# Mutating a minibinder against a Pseudoalteromonas protein

The target is a carboxypeptidase regulatory-like domain-containing protein from Pseudoalteromonas sp. R3, possibly just one domain of it: MPLVNTSEIEGVVYQQTDTDNAPLPYAEVTLIDEQGQEAAKTEAAYDGYYVFTGVKPGRYQAKVTSAARRGLTHSDQVEVVLSEQGDVLVEVDLQLAPQSTKAVTVLSVGRFTSLAVLKTYALLLRQRHRSLIPEPPFYVFDDQAKSYMLGVAFIYQGADTTQLQQRCESLQNAGVPCQLENTQLKL

The starting binder had 67 residues: RRRRRLTRRERRKLRRRRRRRRYPSKFGYIDDEDFDEEYEDYDENGEFYYVPRRVALAAAARILGAR

Structure prediction before any mutation:
Amino acid sequence: MPLVNTSEIEGVVYQQTDTDNAPLPYAEVTLIDEQGQEAAKTEAAYDGYYVFTGVKPGRYQAKVTSAARRGLTHSDQVEVVLSEQGDVLVEVDLQLAPQSTKAVTVLSVGRFTSLAVLKTYALLLRQRHRSLIPEPPFYVFDDQAKSYMLGVAFIYQGADTTQLQQRCESLQNAGVPCQLENTQLKL
Amino acid sequence: RRRRRLTRRERRKLRRRRRRRRYPSKFGYIDDEDFDEEYEDYDENGEFYYVPRRVALAAAARILGAR
């Protein structure tokens, strides 16, 4: 007689914007069982990907229970039914309601036409200057320039920029070109 | 055909890469825990392709060394 077989549930947490679907990193995804109790919880990765492994057969609701950025709304709940046979992969994407565009000032450390080069540069740069780049770096594609901006921090426009300016000066003294750039992010 | 069987981890990694290609993004974070042998990239037309980590590293190091 077969033992209880387990399955996988995976997907991406997205936030729909006016121009595309943007993956939402570090959101908390929760799997709720038929009794309404938490069966599992995981954190989405930097690209919005999440996975539950070893999930027993049953009926579940998958939803986002916490978001990484302010202004996020709740997600839909998606029902997932895992068969008794197990060894299945169920793909479940979780959508958040669209957020408003936020005007921000970004501490920019470069622009790149290749995302692969940008990501590698960001990792190398952070390894060398961890104290000046404590937060995860990010990229923003500029449709007009057809290039990616690499950012290492941002603040909302209107906030005091002194700390970012001082950090930029420290990076420049360390040989890292940087500047403050105003842009809009969909958070 | 000489391909070895992929491990569960390798299969999960491939599925994750396929999903990224399905849902391109103009914004994203960069996490130093995501240590792949290949990086994902997009050409001028938005077409998805892979770049070997070694190639990306060489290009990035050249830029960093020039500074």
């Amino acid at each position: 007689m077969p033992l209880v077989n387990t399955s996988e549930i995976e997907g991406v947490v997205y936030q729909q914007t006016d121009t595309d679907n943007a993956p939402l990193p570090y959101a908390e995804v929760t799997l709720i069982d038929e009794q309404g109790q938490e069966a599992a919880k995981t954190e989405a990765a930097y690209d919005g990907y999440y996975v539950f492994t070893g999930v027993k057969p049953g009926r579940y609701q998958a939803k986002v229970t916490s978001a990484a950025r302010r202004g996020l709304t709740h997600s839909d709940q998606v029902e997932v039914v895992l068969s008794e046979q197990g060894d299945v992969l169920v793909e479940v994407d979780l959508q958040l309601a669209p957020q408003s565009t936020k005007a921000v000032t970004v501490l920019s450390v470069g622009r790149f036409t290749s995302l692969a080069v940008l990501k590698t540069y960001a990792l190398l740069l952070r390894q060398r200057h961890r104290s000046l780049i404590p937060e995860p770096p990010f990229y923003v594609f500029d449709d007009q320039a057809k290039s990616y901006m690499l950012g290492v921090a941002f603040i909302y426009q209107g906030a005091d920029t002194t700390q970012l300016q001082q950090r930029c000066e420290s990076l420049q003294n360390a040989g890292v070109p940087c500047q403050l750039e105003n842009t809009q992010l969909k958070l | 055909r000489r391909r070895r069987r992929l491990t569960r981890r390798e299969r999960r990694k491939l599925r994750r890469r396929r999903r990224r290609r399905r849902y391109p993004s103009k914004f994203g974070y960069i996490d130093d825990e995501d240590f792949d042998e290949e990086y994902e990239d997009y050409d001028e037309n938005g077409e998805f392709y892979y770049v070997p980590r070694r190639v990306a590293l060489a290009a990035a190091a050249r830029i960093l060394g020039a500074r």

The site had three parts. The binder's arginine-rich first helix faced an acidic patch formed by target Glu8, Glu10, Asp47, Glu91 and Asp93. Binder residues 26 to 30 ran alongside target Pro137 to Phe141, pairing backbone to backbone. The binder's second helix and nearby strands rested on the target helix that begins at Leu115.

All structures here, and every gain, loss or tie, come from computation rather than measurement.

## Round 1: Lys26Ser, Phe27Glu, Tyr39Val, Glu40Asp

The binder received serine in place of Lys26, glutamate in place of Phe27, valine in place of Tyr39 and aspartate in place of Glu40. Against the starting design, the advantage in predicted binding went to the variant, and all four mutations were kept.

Phe27, on the first strand, had packed against target Phe138, Val140 and Leu185. Glutamate retained the last two and added a hydrogen bond to the backbone of target Lys186, which a phenyl ring cannot make. Ser26 gave up a salt bridge to target Asp143 but stayed paired with Phe141. Positions 39 and 40 changed little, though no mutation can be credited alone.

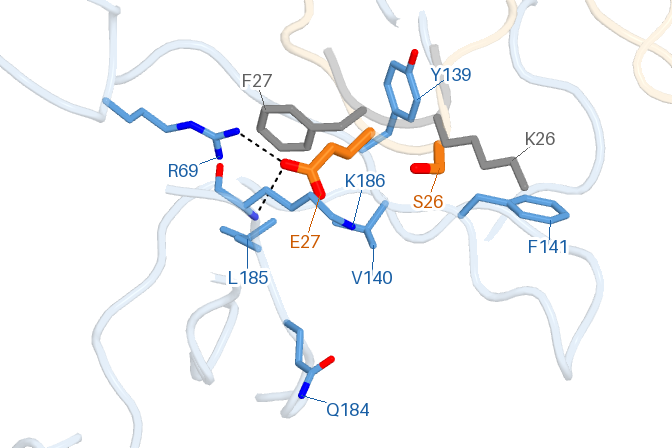
Phe27Glu and Lys26Ser near target Val140, Phe141 and Lys186, with old side chains gray, new ones orange and target residues blue. These views use one predicted model apiece and draw its polar contacts as dashes; the text counts only contacts that most of the models share.

## Round 2: Arg19Tyr, Arg22Lys

Binding after placing tyrosine at Arg19 and lysine at Arg22, both in the first helix, was predicted to be much stronger. This became the best design so far.

Arg19 had formed salt bridges with target Glu91 and Asp93. Tyrosine hydrogen-bonded to target Glu10 and Glu91 while packing against Val12 and Tyr49. Lys22 took over the bridge to target Asp93, where Arg22 had only grazed Tyr14. The pair plausibly divided the work, with a ring covering the nonpolar surface and lysine supplying charge.

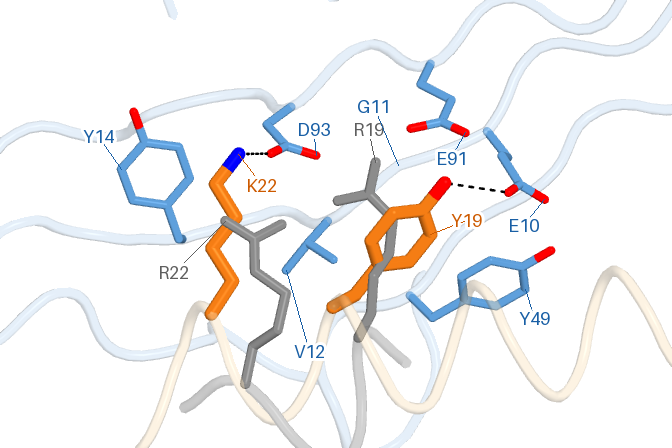
Arg19Tyr and Arg22Lys with target Glu10, Val12, Tyr49, Glu91 and Asp93.

## Round 3: Ser26Val, Glu27Lys, Ala61Met, Leu64Ala

With valine in place of Ser26, lysine in place of Glu27, methionine in place of Ala61 and alanine in place of Leu64, binding was expected to fall sharply. The variant was dropped.

No reliable pose emerged, so only the old contacts offer clues. Lysine cannot accept hydrogen bonds as Glu27 could beside target Lys186 and Leu187, and alanine has little of the bulk that Leu64 laid against target Tyr121, Leu124 and Arg128.

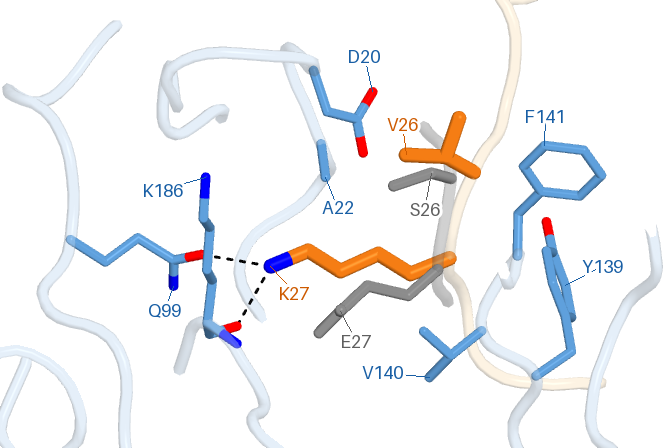
Glu27Lys and Ser26Val with target Val140, Phe141 and Lys186.

## Round 4: Arg16Lys, Tyr19Phe, Ser25Asn, Glu27Leu

With lysine in place of Arg16, phenylalanine in place of Tyr19, asparagine in place of Ser25 and leucine in place of Glu27, the modelled complex seemed more loosely bound, and the mutations were discarded.

The binder shifted. Lacking a hydroxyl, Phe19 lost the hydrogen bonds to target Glu10 and Glu91. Leu27 found nonpolar partners but lost glutamate's bonds to the target backbone, and Lys16 no longer formed a salt bridge with target Asp47. These losses may have outweighed Asn25's new backbone bond to target Lys186.

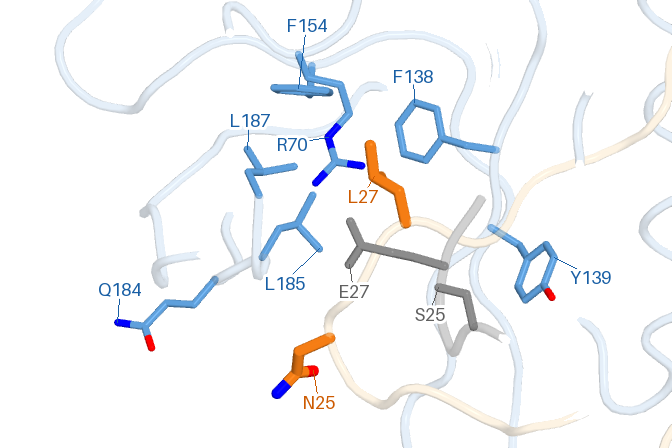
Glu27Leu and Ser25Asn with target Phe138, Phe154, Leu185 and Leu187.

## Round 5: Glu27Tyr, Tyr29Ile, Asp41Lys, Ala61Leu

This variant had tyrosine in place of Glu27, isoleucine in place of Tyr29, lysine in place of Asp41 and leucine in place of Ala61. Its predicted hold on the target was far weaker, so it was set aside.

Its placement was too uncertain to read. Previously, Asp41 had hydrogen-bonded to target Ser114 and the backbone of Leu115 and Ala116. Aspartate suits the exposed amides at the start of a helix, and lysine does not. Replacing the well-connected Glu27 and Tyr29 could also have contributed.

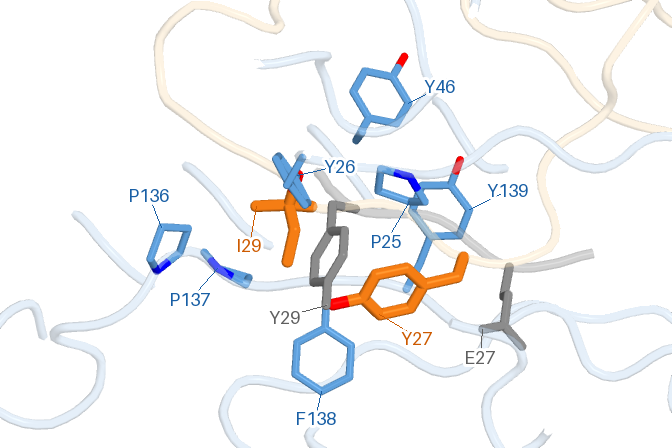
Glu27Tyr and Tyr29Ile with target Pro25, Tyr26, Pro136 and Phe138.

## Round 6: Glu33Asn, Ile63Ala

Asparagine in place of Glu33 and alanine in place of Ile63 gave roughly a tie in predicted binding with the best design so far, which stayed.

Asn33 lost the loop's contact at that position with target Tyr46. In the second helix, Ala63 still reached target Tyr121 but no longer Phe112. Neither lost contact appeared essential.

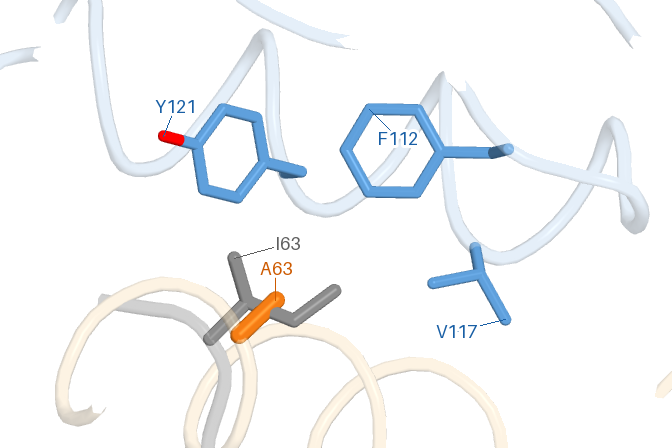
Ile63Ala with target Phe112, Val117 and Tyr121.

## Round 7: Arg8Lys, Tyr29His, Glu33Lys, Arg53Lys

Binding with histidine in place of Tyr29 and lysines in place of Arg8, Glu33 and Arg53 was computed to be much weaker. None was kept.

The smaller histidine retained target Pro136 and Phe138 but lost Pro25, Tyr26, Arg69 and Leu187, suggesting that this spot favors tyrosine's reach. The lysines also gave up contacts, including a salt bridge to target Glu8 and a hydrogen bond to Thr120, so the cause was not isolated.

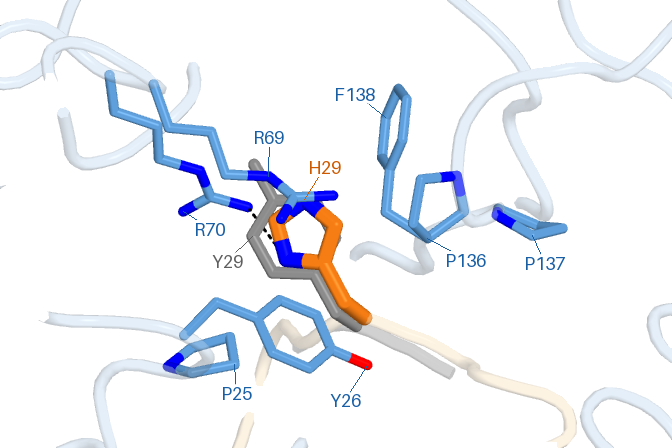
Tyr29His with target Pro25, Tyr26, Arg69, Pro136 and Phe138.

## Round 8: Ser26Pro, Glu33Asp

Once proline stood in place of Ser26 and aspartate in place of Glu33, binding was expected to decrease, and the pair was dropped.

Proline has no backbone amide hydrogen to donate, which may explain why pairing with target Phe141 vanished. Pro26 instead touched target Pro23, Pro25 and Tyr46, while binder Glu27 left target Val140 and Leu185. Asp33 made no lasting contact.

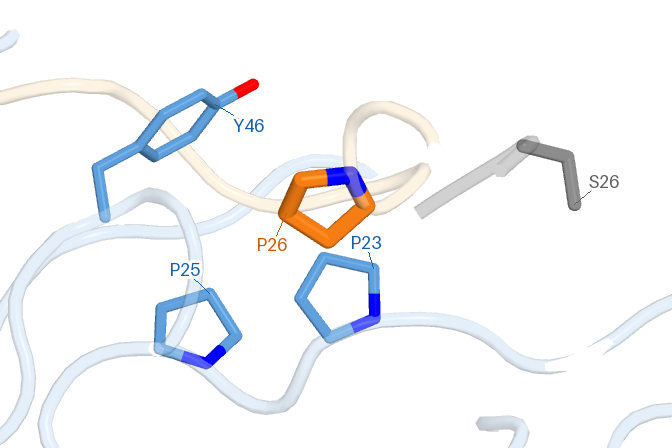
Ser26Pro with target Pro23, Pro25 and Tyr46, the old binder laid onto the new pose.

## Round 9: Arg15Val, Lys22Tyr, Val51Ile, Ala56Thr

With valine in place of Arg15, tyrosine in place of Lys22, isoleucine in place of Val51 and threonine in place of Ala56, the predicted complex seemed far looser. The variant was discarded.

There was no trustworthy pose. The first two mutations removed the charges that had paired with target Glu10 and Asp93, a plausible cost. The others added bulk beside target Ala116, with unknown individual effects.

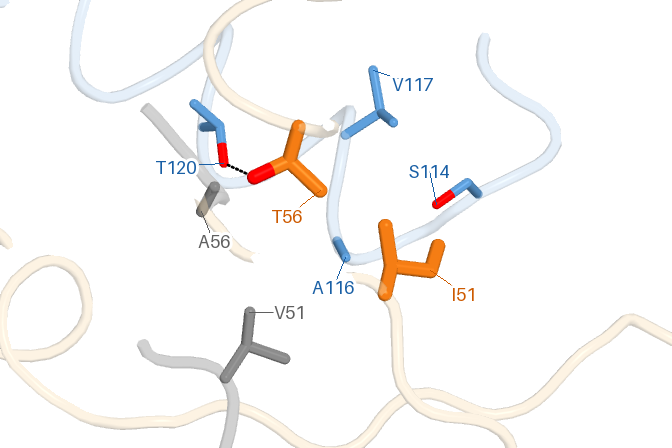
Ala56Thr and Val51Ile with target Ser114, Ala116, Val117 and Thr120.

## Round 10: Arg18Tyr, Tyr19His

With tyrosine in place of Arg18 and histidine in place of Tyr19, the binder's modelled hold was much weaker, and neither was retained.

Tyr18 lost arginine's salt bridge to target Glu91 and found no stable partner. His19 touched only target Pro23, abandoning all of tyrosine's contacts. Both links to target Glu91 were gone, which may explain why the helix's other salt bridges rearranged.

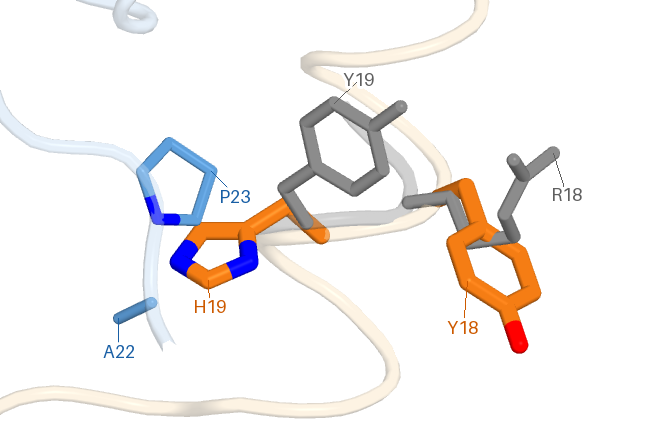
Tyr19His and Arg18Tyr with target Ala22 and Pro23, the old binder laid onto the new pose.

## Round 11: Ile30Met, Arg53Ser

Methionine in place of Ile30 and serine in place of Arg53 were compared with the best design so far, which kept a large advantage in predicted binding and stayed.

Ile30 had nestled between the target's helix and strand. Met30 kept the backbone bond to target Pro137 but traded Leu123 and Tyr139 for Leu118, while Ser53 lost the hydrogen bond to target Thr120. Branched isoleucine may fit better, but these modest changes do not fully explain so large a drop.

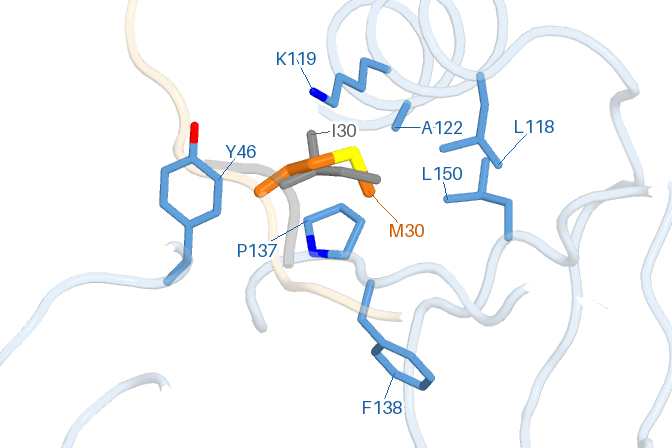
Ile30Met with target Leu118, Lys119, Ala122, Pro137 and Phe138.

## Round 12: Tyr19Trp, Ser25Asp

Binding after introducing tryptophan in place of Tyr19 and aspartate in place of Ser25 was predicted to be weaker, so both were dropped.

Trp19 packed against target Val12, Tyr14, Pro23 and Asp93 without tyrosine's hydrogen bonds. Asp25 left target Ala22 and Pro23 and formed a salt bridge with Lys119. Like phenylalanine and histidine, tryptophan missed target Glu10 and Glu91, hinting that a ring alone was insufficient.

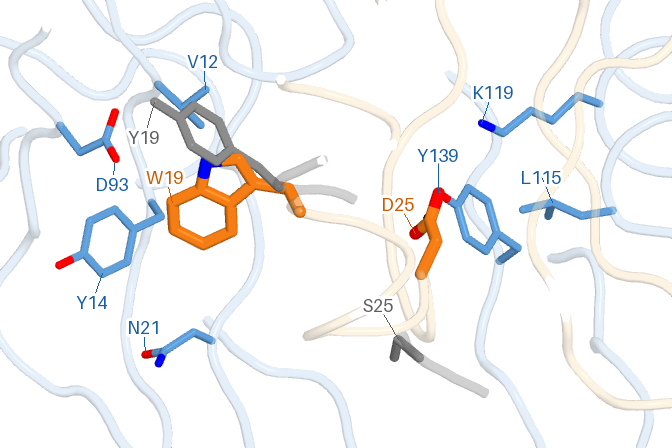
Tyr19Trp and Ser25Asp with target Val12, Tyr14, Asp93 and Lys119, the old binder laid onto the new pose.

## Round 13: Tyr42Arg, Val51Ile

With arginine in place of Tyr42 and isoleucine in place of Val51, binding was expected to increase. This became the best design so far.

The local contacts hardly explain it: Arg42 only brushed target Leu115, where tyrosine had packed, and Ile51 met target Ala116 as valine had. The benefit may have been indirect, since binder Asp40 gained a salt bridge to target Lys119 and binder Arg20 a hydrogen bond to target Tyr46. Ile51 was therefore unlikely to have caused round 9's loss by itself.

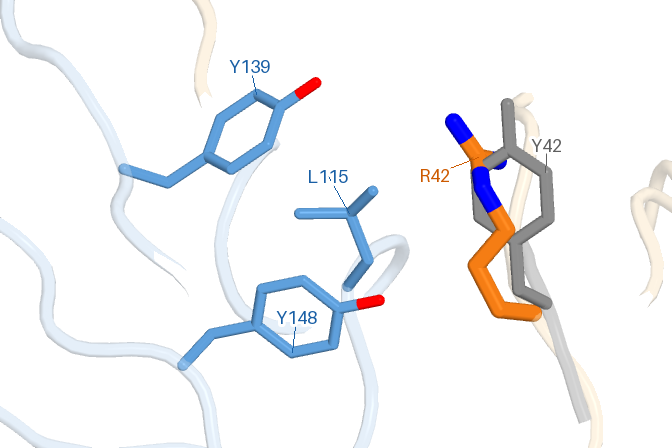
Tyr42Arg with target Leu115, Tyr139 and Tyr148.

## Round 14: Ile30Ala, Ala61Arg

With alanine in place of Ile30 and arginine in place of Ala61, the modelled complex seemed much more loosely bound, and the pair was discarded.

Ala30 kept its backbone bond but lost target Lys119, Ala122, Leu123 and Tyr139. Position 61 only skimmed target Leu124 before and after, making the underfilled pocket the likelier cause.

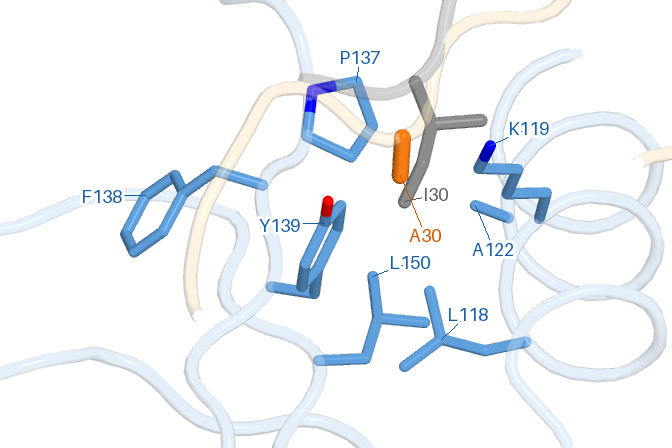
Ile30Ala with target Lys119, Ala122, Pro137, Phe138 and Tyr139.

## Round 15: Tyr19Asn, Tyr23Ile, Asp31Lys, Val39Arg

This variant had asparagine in place of Tyr19, isoleucine in place of Tyr23, lysine in place of Asp31 and arginine in place of Val39. Its predicted hold was far weaker, and it was dropped.

It could not be placed with confidence. Two rings that had packed on target Val12 and bonded to nearby acids were gone, as was the aspartate that had bonded to target Tyr26. Arg39 may also have been repelled by target Lys119.

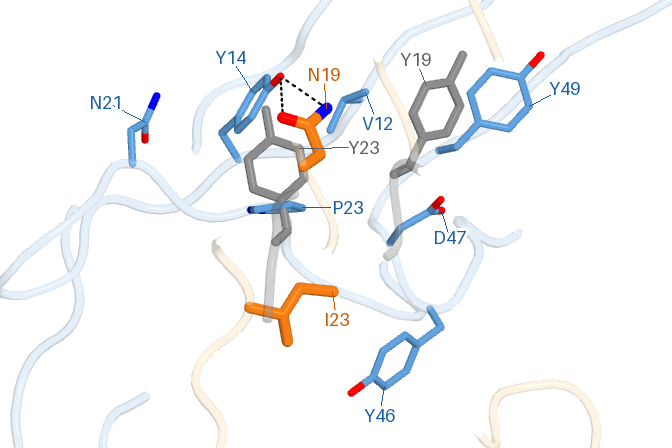
Tyr23Ile and Tyr19Asn with target Val12, Tyr14, Pro23 and Tyr49.

## Round 16: Ile30Arg, Ile63Trp

Arginine in place of Ile30 and tryptophan in place of Ile63 left a large advantage in predicted binding with the best design so far, which stayed.

Arg30 left the pocket and touched only target Tyr46, the binder shifted, and Ser26 lost its pairing with target Phe141. Trp63 kept only target Tyr121, as alanine had in the earlier tie. That points toward position 30, where a long, charged side chain probably suited the largely nonpolar pocket poorly.

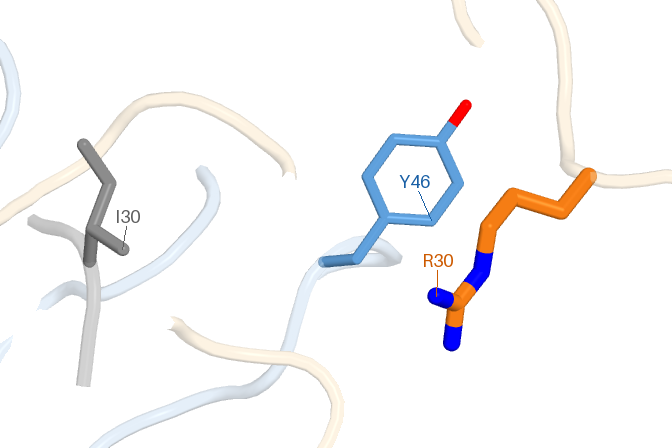
Ile30Arg with target Tyr46, the old binder laid onto the new pose.

## What this target wants from a binder

The best design overall came from round 13 and carried the mutations of rounds 1, 2 and 13. It was predicted to bind far better than the start, with a confidently modelled interface: RRRRRLTRRERRKLRRRRYRRKYPSSEGYIDDEDFDEEVDDRDENGEFYYIPRRVALAAAARILGAR

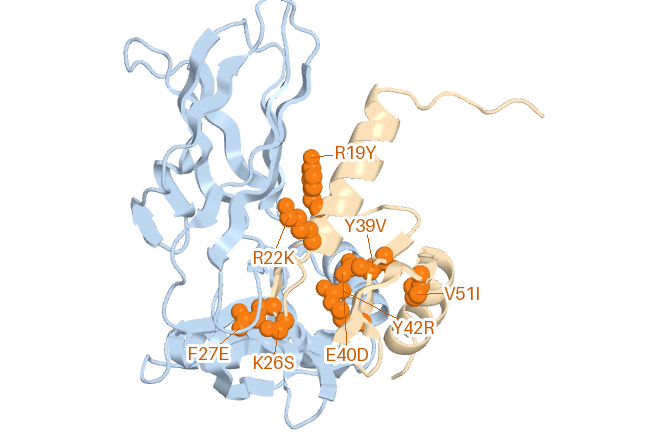
The whole final complex, with the target pale blue, the binder pale orange and side chains that differ from the start as orange spheres.

Along the target's acidic patch, the predictions favor positive charge at binder positions 12, 15, 16, 18, 20 and 22, with tyrosines at 19 and 23 to combine packing with hydrogen bonding. Beside the target strand, they favor a residue at 26 that allows backbone pairing, glutamate at 27, tyrosine at 29 and isoleucine at 30. Against the target helix, the favored design used Asp40 to meet its Lys119, Asp41 to cap its start, and nonpolar Leu57, Ala60 and Leu64 to cover its face. Arg42 and Ile51 were favored as a pair, while positions 33 and 63 tolerated smaller residues.

The predictions argue against other rings at 19, proline at 26, replacing Glu27, Tyr29 or Ile30, and stripping the first helix of its salt bridges. Because every round combined mutations, each of these preferences remains an inference.